Sequence changes in a nanobody modelled against a MarR family regulator

The target is a MarR family transcriptional regulator from Alphaproteobacteria.

Target sequence: MSFDLDRFLPYRLSVAAARLSRRFAALYEAEAGLSTPEWRVLAHLAHSGAVSVRDITARVHLDKSMVSRAASRLQEAGLVRKSGNAADRRLVALELTPAGRALMARLGRIAEAFQADLLAELGPEAEALDRALAKIDQRENRD

Starting nanobody (binder), numbered sequentially along the chain: QVQLQESGGGLVQAGGSLRLSCAASGNTKSFPLMGWYRQAPGKEREFVAAITNLGSTIYADSVKGRFTISRDNAKNTVYLQMNSLKPEDTAVYYCASVLGGYWGQGTQVTVSS

Predicted starting complex, target first:
């Protein structure tokens, strides 16, 4: 039996996502020298506010050691800090500093421009793609 | 390989101004995110300001409105203009490639009351 990998959607989506991620990474690397793990930690904190390291690891689709190293580098740079109450470890979290928020405001504008360009490239297909992705997400997330 | 050299530190009275410079040299290309940090005796090093490759600036709250970071990419040099200096600004100031791992040796800034 001949299995057509090039038409297998999980494989195609993985390749397409990797290509888009590399295109965007070139922008935040050029702007600020961020690695992909650093970008994902910053972006998640900007979106979600203060969250635990465990929650970050689950959301950013990176292993724990990559998240831990990125967080440590961002802390040394003054872009991220620990927050919360030491009496309850669930209250110990990571959050952006004012410097981290200012950087993410700039990177957010770059991300918005990238998104606008991507949607323009897709043209009429953009809405269909969004609906298809939402359907996949509903099954995985049980919304 | 890559070296960062600070200059422009010194002694100044409160309310005065200083301009720090950081020249980058070595066998590497541009440093996208450059910054200034400072460390007072007995305290942890703290973030002061940073500037991106395209010129966007980031400041610690304690220096906003008083300090201005700028860069000249043709000269591989970053500047920190420090105005309205306070005794609390007394520290060793370090230039760094933020997230790049390169640090200068530091330049002393002393603000007398």
């Amino acid at each position: 039996m001949s299995f057509d990998l090039d038409r297998f959607l999980p494989y195609r989506l993985s390749v397409a996502a990797a290509r888009l991620s590399r295109r965007f990474a070139a922008l935040y690397e050029a702007e600020a020298g961020l690695s992909t793990p650093e970008w994902r930690v910053l972006a998640h904190l900007a979106h979600s506010g203060a969250v635990s390291v465990r929650d970050i690891t689950a959301r950013v689709h990176l292993d724990k050691s990559m998240v831990s190293r990125a967080a440590s580098r961002l802390q040394e740079a003054g872009l991220v800090r620990k927050s919360g109450n030491a009496a309850d470890r669930r209250l110990v979290a990571l959050e952006l500093t004012p410097a981290g928020r200012a950087l993410m405001a700039r990177l957010g504008r770059i991300a918005e421009a990238f998104q606008a360009d991507l949607l323009a490239e897709l043209g009429p297909e953009a809405e269909a793609l969004d609906r298809a992705l939402a359907k996949i997400d509903q099954r995985e997330n049980r919304d | 390989q890559v070296q960062l050299q600070e200059s422009g530190g010194g002694l100044v009275q409160a309310g005065g101004s200083l301009r720090l410079s950081c020249a980058a040299s070595g066998n590497t290309k541009s440093f996208p995110l450059m910054g200034w940090y400072r460390q007072a005796p007995g305290k942890e090093r703290e973030f002061v300001a940073a500037i991106t490759n395209l010129g966007s600036t980031i400041y610690a709250d304690s220096v906003k409105g008083r300090f201005t970071i700028s860069r000249d990419n043709a000269k591989n040099t970053v500047y920190l203009q420090m105005n309205s200096l306070k005794p609390e600004d007394t520290a060793v100031y370090y230039c760094a490639s933020v997230l790049g791992g390169y640090w200068g040796q530091g330049t002393q800034v002393t603000v007398s009351s």

All structures and effects below come from prediction, and none has been confirmed by experiment.

The starting nanobody is the first template. Mutant 1 carries p.Leu33Tyr in CDR1 and p.Asn53Gln and p.Ser56Asp in CDR2. Binder Leu33 touches target Ala32, Asn53 forms a backbone hydrogen bond with target Glu31, and Ser56 hydrogen-bonds to target Arg106. If these changes are made, binding is likely to be far poorer. No reliable pose emerges, so the cause cannot be located, and the template stands.

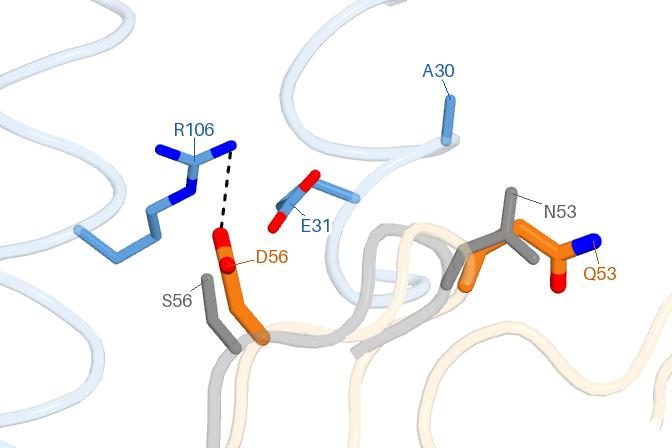
Changes p.Ser56Asp and p.Asn53Gln near target Ala30, Glu31 and Arg106, with old side chains gray, new ones orange and target residues blue. Throughout, dashed lines are the polar contacts of just the one model drawn; the discussion ignores those that don't recur across predictions.

Mutant 2 places aromatic rings at binder positions that touch target Glu31 (p.Leu54Phe), Arg106 (p.Ser56Tyr) and Leu34 (p.Leu99Phe, in CDR3). The binder is now predicted to bind much less readily. Its placement is uncertain. The added bulk may be too much, but no single ring can be blamed.

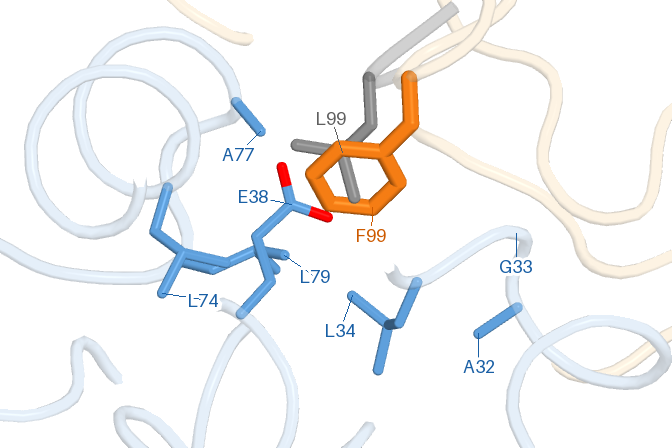
Change p.Leu99Phe beside target Leu34, Glu38 and Leu74.

Mutant 3, p.Ser56Phe, removes the hydroxyl that can hydrogen-bond to target Arg106. The prediction is a large improvement on the template. Binder Phe56 lies against Arg106, Asn53 gains contact with target Glu31, and Leu99 reaches target Arg73 and Leu74. A ring can cover an arginine's flat, charged end, which probably outweighs the lost bond. This mutant becomes the template.

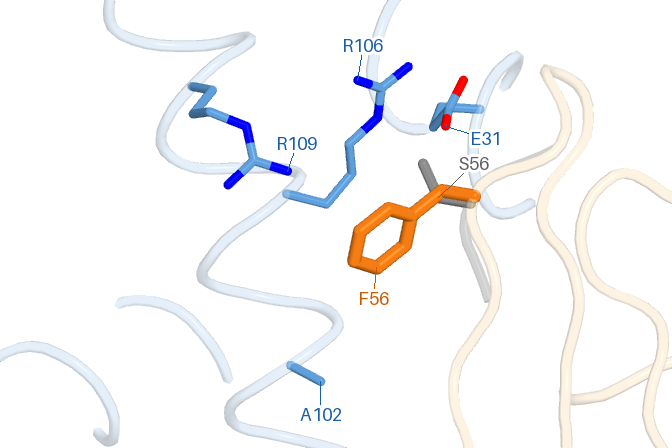
Change p.Ser56Phe near target Ala102, Arg106 and Arg109.

Mutant 4 combines p.Pro32Phe, p.Asn53Phe and p.Phe56Leu. Binder Pro32 rests on target Ala30, Ala32 and Gly33, Asn53 hydrogen-bonds to target Ala30 and Glu31, and Phe56 covers target Arg106. With these changes in place, predicted binding falls sharply. The complex cannot be modelled with confidence; crowding near the target backbone and loss of the ring at 56 are both plausible causes.

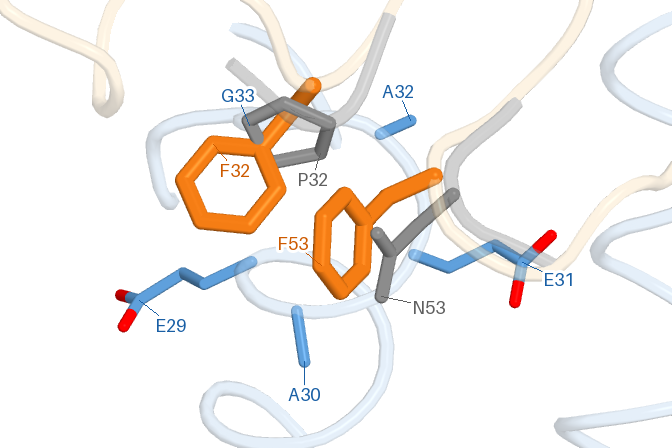
Changes p.Pro32Phe and p.Asn53Phe along target Glu29 to Gly33.

Mutant 5, p.Pro32Ala, shrinks the same binder proline. If this change is made, binding is likely to be comparable. The alanine touches only target Ala32, and binder Leu99 loses target Leu74 and Ala77. The proline ring appears dispensable, but the template is retained.

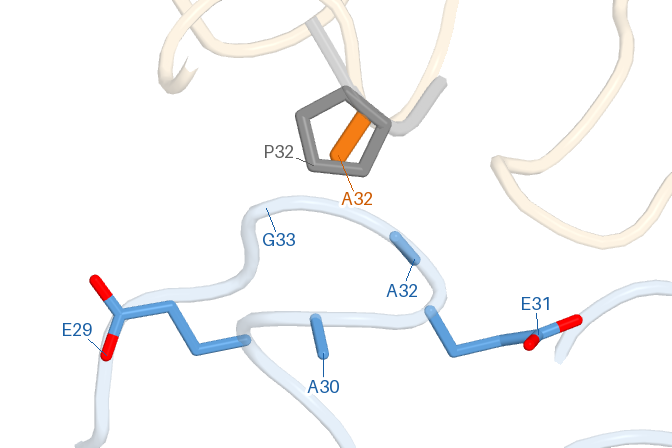
Change p.Pro32Ala along target Glu29 to Gly33.

Mutant 6 joins p.Pro32Ala with p.Phe31Leu and p.Leu33Phe. Binder Phe31 has no steady target contact, while Pro32 and Leu33 both meet target Ala32. The binder is now expected to bind more readily. Leu31 makes no steady contact either, but Phe33 spans target Ala32 and Leu103. Binder Lys29 gains target Gly33, while Leu99 loses target Arg73, Leu74 and Ala77. The ring's longer nonpolar reach is a plausible explanation, though it is not tested alone. All three changes enter the template.

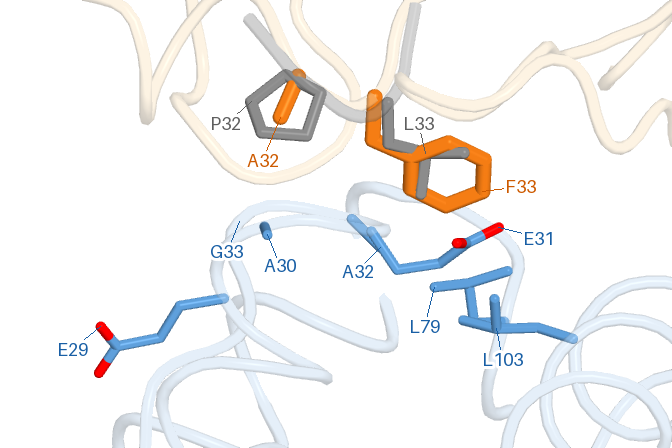
Changes p.Pro32Ala and p.Leu33Phe near target Ala32, Leu79 and Leu103.

Mutant 7, p.Leu99Val, shortens the CDR3 side chain that touches target Leu34. The prediction is essentially no change from the template, which is kept. Binder Val99 still reaches Leu34, although Val98 loses target Ala77. Either aliphatic residue seems adequate here.

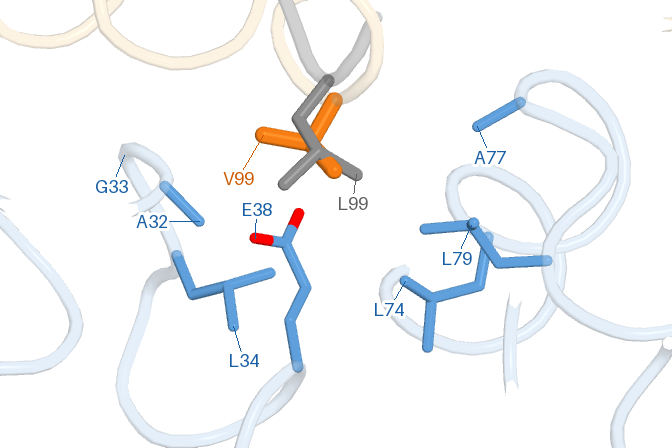
Change p.Leu99Val beside target Leu34, Glu38 and Leu74.

Mutant 8 carries p.Asn53Trp, p.Phe56Met and p.Ile58Val. Binder Asn53 bonds to target Ala30 and Glu31, Phe56 touches target Ala102 and Arg106, and Ile58 lies on target Ala99, Ala102 and Leu103. With these changes in place, modelled binding falls steeply. Trp53 keeps Glu31 but loses the Ala30 bond, Met56 trades Ala102 for Leu103, and Val58 retains only Ala99. Thinner coverage of this target helix and the missing bond may both contribute.

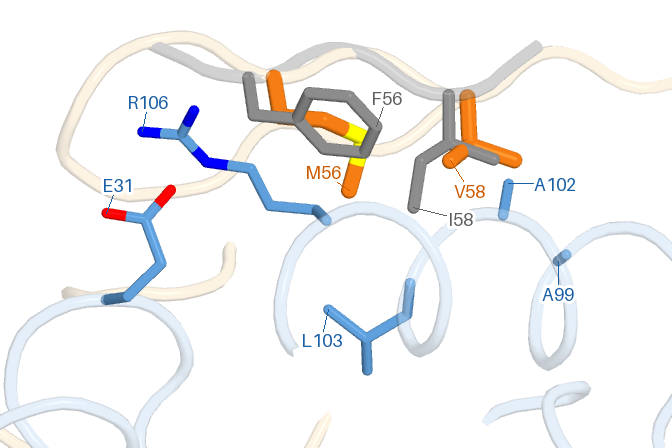
Changes p.Phe56Met and p.Ile58Val against target Ala99, Ala102, Leu103 and Arg106.

Mutant 9, p.Ser30Leu, alters a CDR1 residue with no lasting target contact. If this change is made, binding is likely to be similar. The leucine also finds no partner, which probably explains the indifference, and it is not adopted.

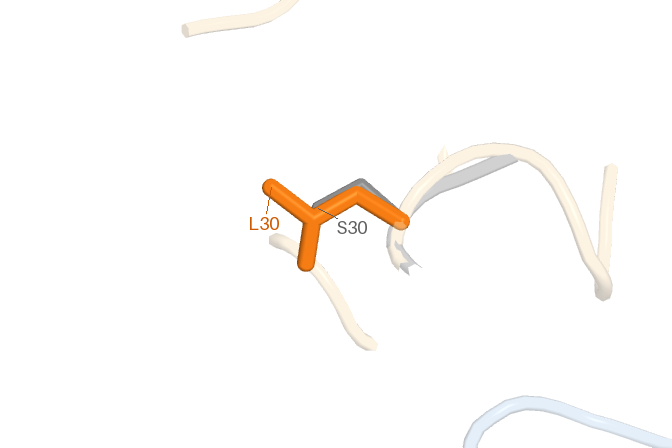
Change p.Ser30Leu, with no target residue near enough to draw.

Mutant 10 carries p.Phe33Leu, p.Asn53Asp and p.Phe56Val. The binder's two rings cover target Ala32, Leu103, Ala102 and Arg106, and its Asn53 bonds to target Ala30 and Glu31. The binder is now predicted to bind far less readily. No dependable pose is found. Losing both rings and placing a negative charge near target Glu31 could each be costly.

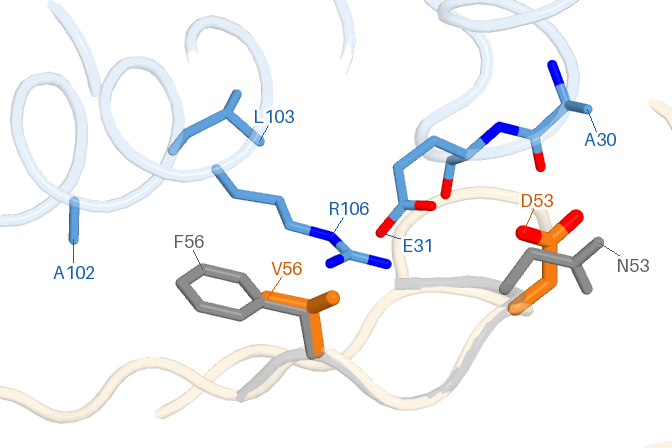
Changes p.Phe56Val and p.Asn53Asp, overlaid on the template's pose, near target Glu31 and Arg106.

Mutant 11 combines p.Leu54Phe, p.Leu99Val and p.Gly100Arg. Binder Leu54 touches target Glu31, Leu99 touches target Leu34, and Gly100 has no steady partner. The prediction is an improvement on the template. Phe54 adds target Ala30, and Val99 adds target Glu38 and Leu74, while binder Val98 loses target Ala77. Arg100 forms a salt bridge with Glu38 and hydrogen-bonds to the backbone of target Gly33; its own backbone bonds to target Arg73, despite their like charges. Since valine alone is neutral, the gain probably involves the ring, the arginine or both. All three changes join the template.

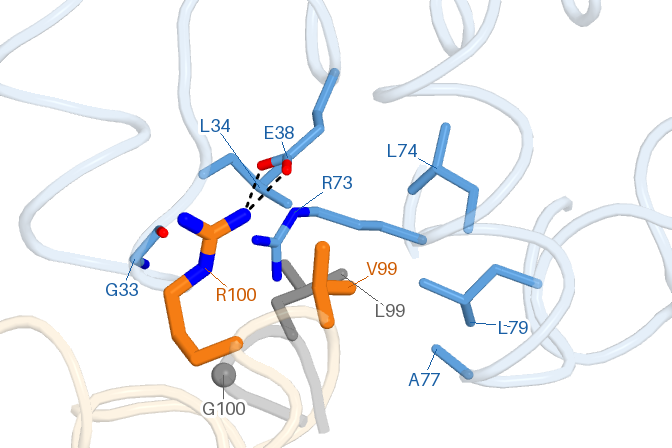
Changes p.Leu99Val and p.Gly100Arg among target Gly33, Leu34, Glu38, Arg73 and Leu74.

Mutant 12 carries p.Thr52His, p.Ile58Phe and p.Val99Glu. Binder Thr52 hydrogen-bonds to target Glu31, Ile58 lies along target Ala99, Ala102 and Leu103, and Val99 meets target Leu34, Glu38 and Leu74. With these changes in place, predicted binding drops greatly. The binder has no well-defined position. A glutamate among leucines and beside Glu38 seems unsuitable, although the two larger CDR2 residues may also interfere.

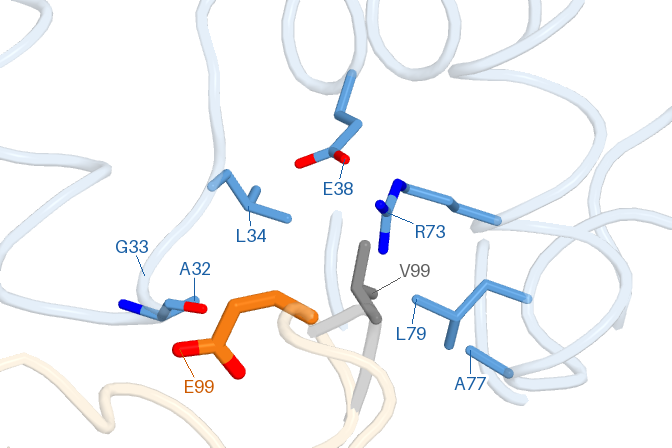
Change p.Val99Glu, overlaid on the template's pose, near target Leu34, Glu38 and Arg73.

Mutant 13, p.Arg100Tyr, replaces the binder residue bonded to target Gly33, Glu38 and Arg73. If this change is made, binding is likely to be poorer. Tyr100 keeps the Gly33 bond but loses the other two, and binder Val99 loses target Leu74. New contacts from binder Lys29 and Val98 to target Glu29 and Ala77 do not compensate, suggesting that the salt bridge matters.

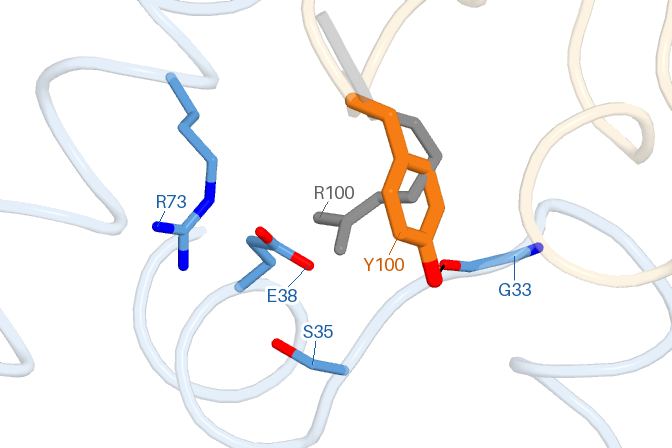
Change p.Arg100Tyr near target Gly33, Glu38 and Arg73.

Mutant 14 carries p.Phe54Lys, p.Phe56Asn and p.Val99Leu. The binder's rings cover target Ala30, Glu31, Ala102 and Arg106, and its valine meets target Leu34, Glu38 and Leu74. The binder is now expected to bind much less readily. Lys54 only grazes Glu31 despite their opposite charges, Asn56 bonds to Glu31 and touches Arg106, and Leu99 shifts to target Arg73. Binder Asn53 loses its bonds to Ala30 and Glu31. Polar side chains seem poor substitutes for the rings, though the effects are not separable.

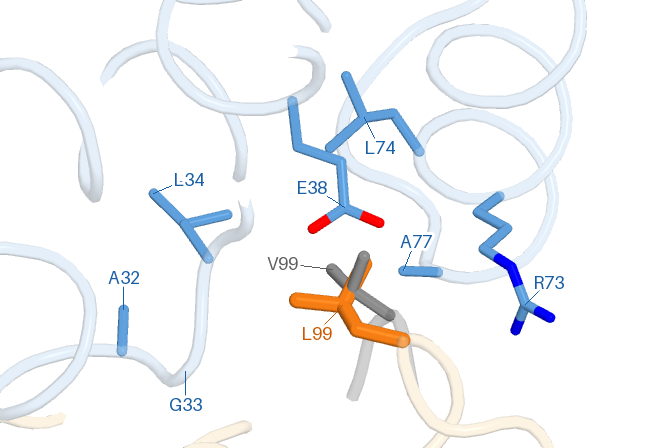
Change p.Val99Leu near target Leu34, Arg73 and Leu74.

Mutant 15, p.Phe54Ile, alters only the ring lying on target Ala30 and Glu31. The prediction is a regression from the template. Binder Ile54 touches Glu31 alone, and neighbouring Asn53 loses its Ala30 bond. The ring probably both covers this patch and steadies the loop.

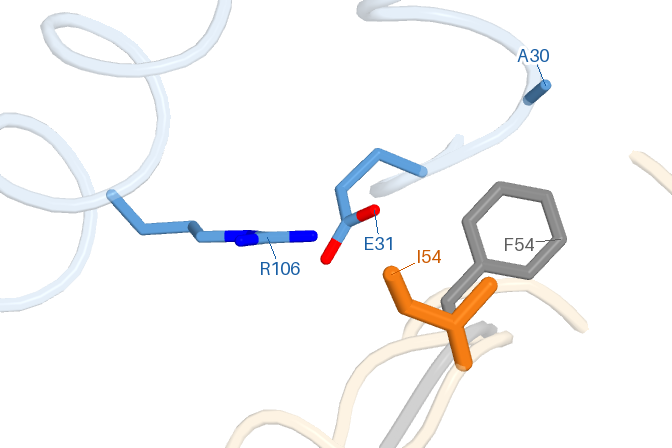
Change p.Phe54Ile near target Ala30 and Glu31.

Mutant 16, p.Val98Gln, alters a CDR3 residue that only brushes target Ala77 and Leu79. With this change in place, modelled binding falls sharply. Binder Gln98 contacts Ala77 and Phe33 gains Leu79, but Val99 loses target Leu34, Glu38 and Leu74. The longer, polar side chain may displace CDR3.

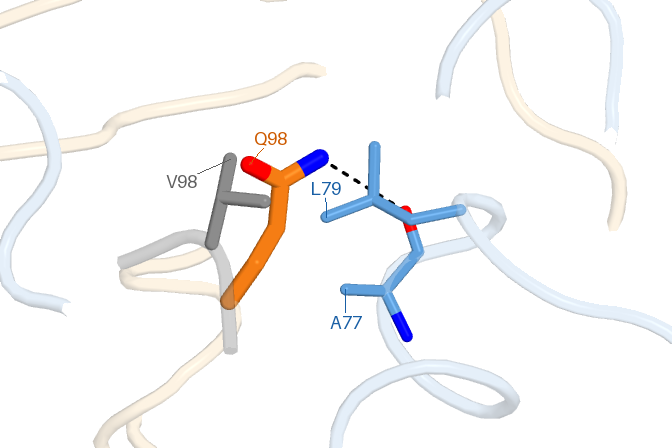
Change p.Val98Gln beside target Ala77 and Leu79.

The best design is mutant 11, which has a confidently modelled interface and is predicted to bind far better than the start. It carries p.Phe31Leu, p.Pro32Ala, p.Leu33Phe, p.Leu54Phe, p.Ser56Phe, p.Leu99Val and p.Gly100Arg.

Final sequence: QVQLQESGGGLVQAGGSLRLSCAASGNTKSLAFMGWYRQAPGKEREFVAAITNFGFTIYADSVKGRFTISRDNAKNTVYLQMNSLKPEDTAVYYCASVVRGYWGQGTQVTVSS

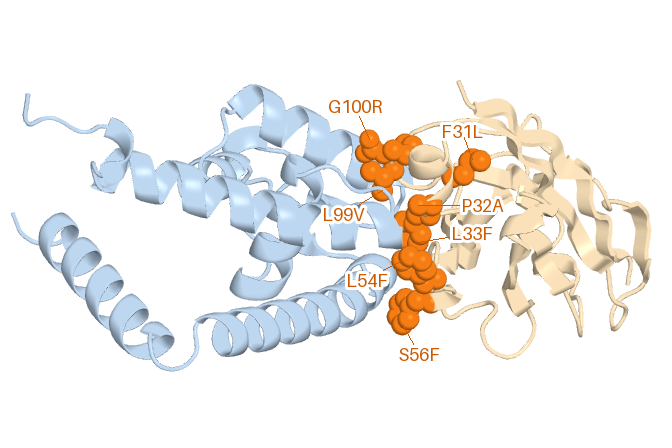
The final complex, with the target pale blue, the binder pale orange and side chains that differ from the start as orange spheres.

Against this target, the predictions favor phenylalanine at binder position 56 over target Arg106, at 54 over target Ala30 and Glu31 and, less certainly, at 33 between target Ala32 and Leu103. In CDR3 they favor valine at 98, a modest aliphatic residue at 99 against target Leu34, and arginine at 100 to pair with target Glu38. Binder Thr52 and Asn53 supply hydrogen bonds around target Glu31, and Ile58 covers target Ala99, Ala102 and Leu103; these seem worth keeping, although they are only changed in combinations. Framework Tyr37 and Phe47, never varied, meet target Ala77 and Ala99. The binder tolerates leucine at 30 and alanine at 32. The predictions argue against giving up the rings, removing the charge at 100 or placing a long polar residue at 98.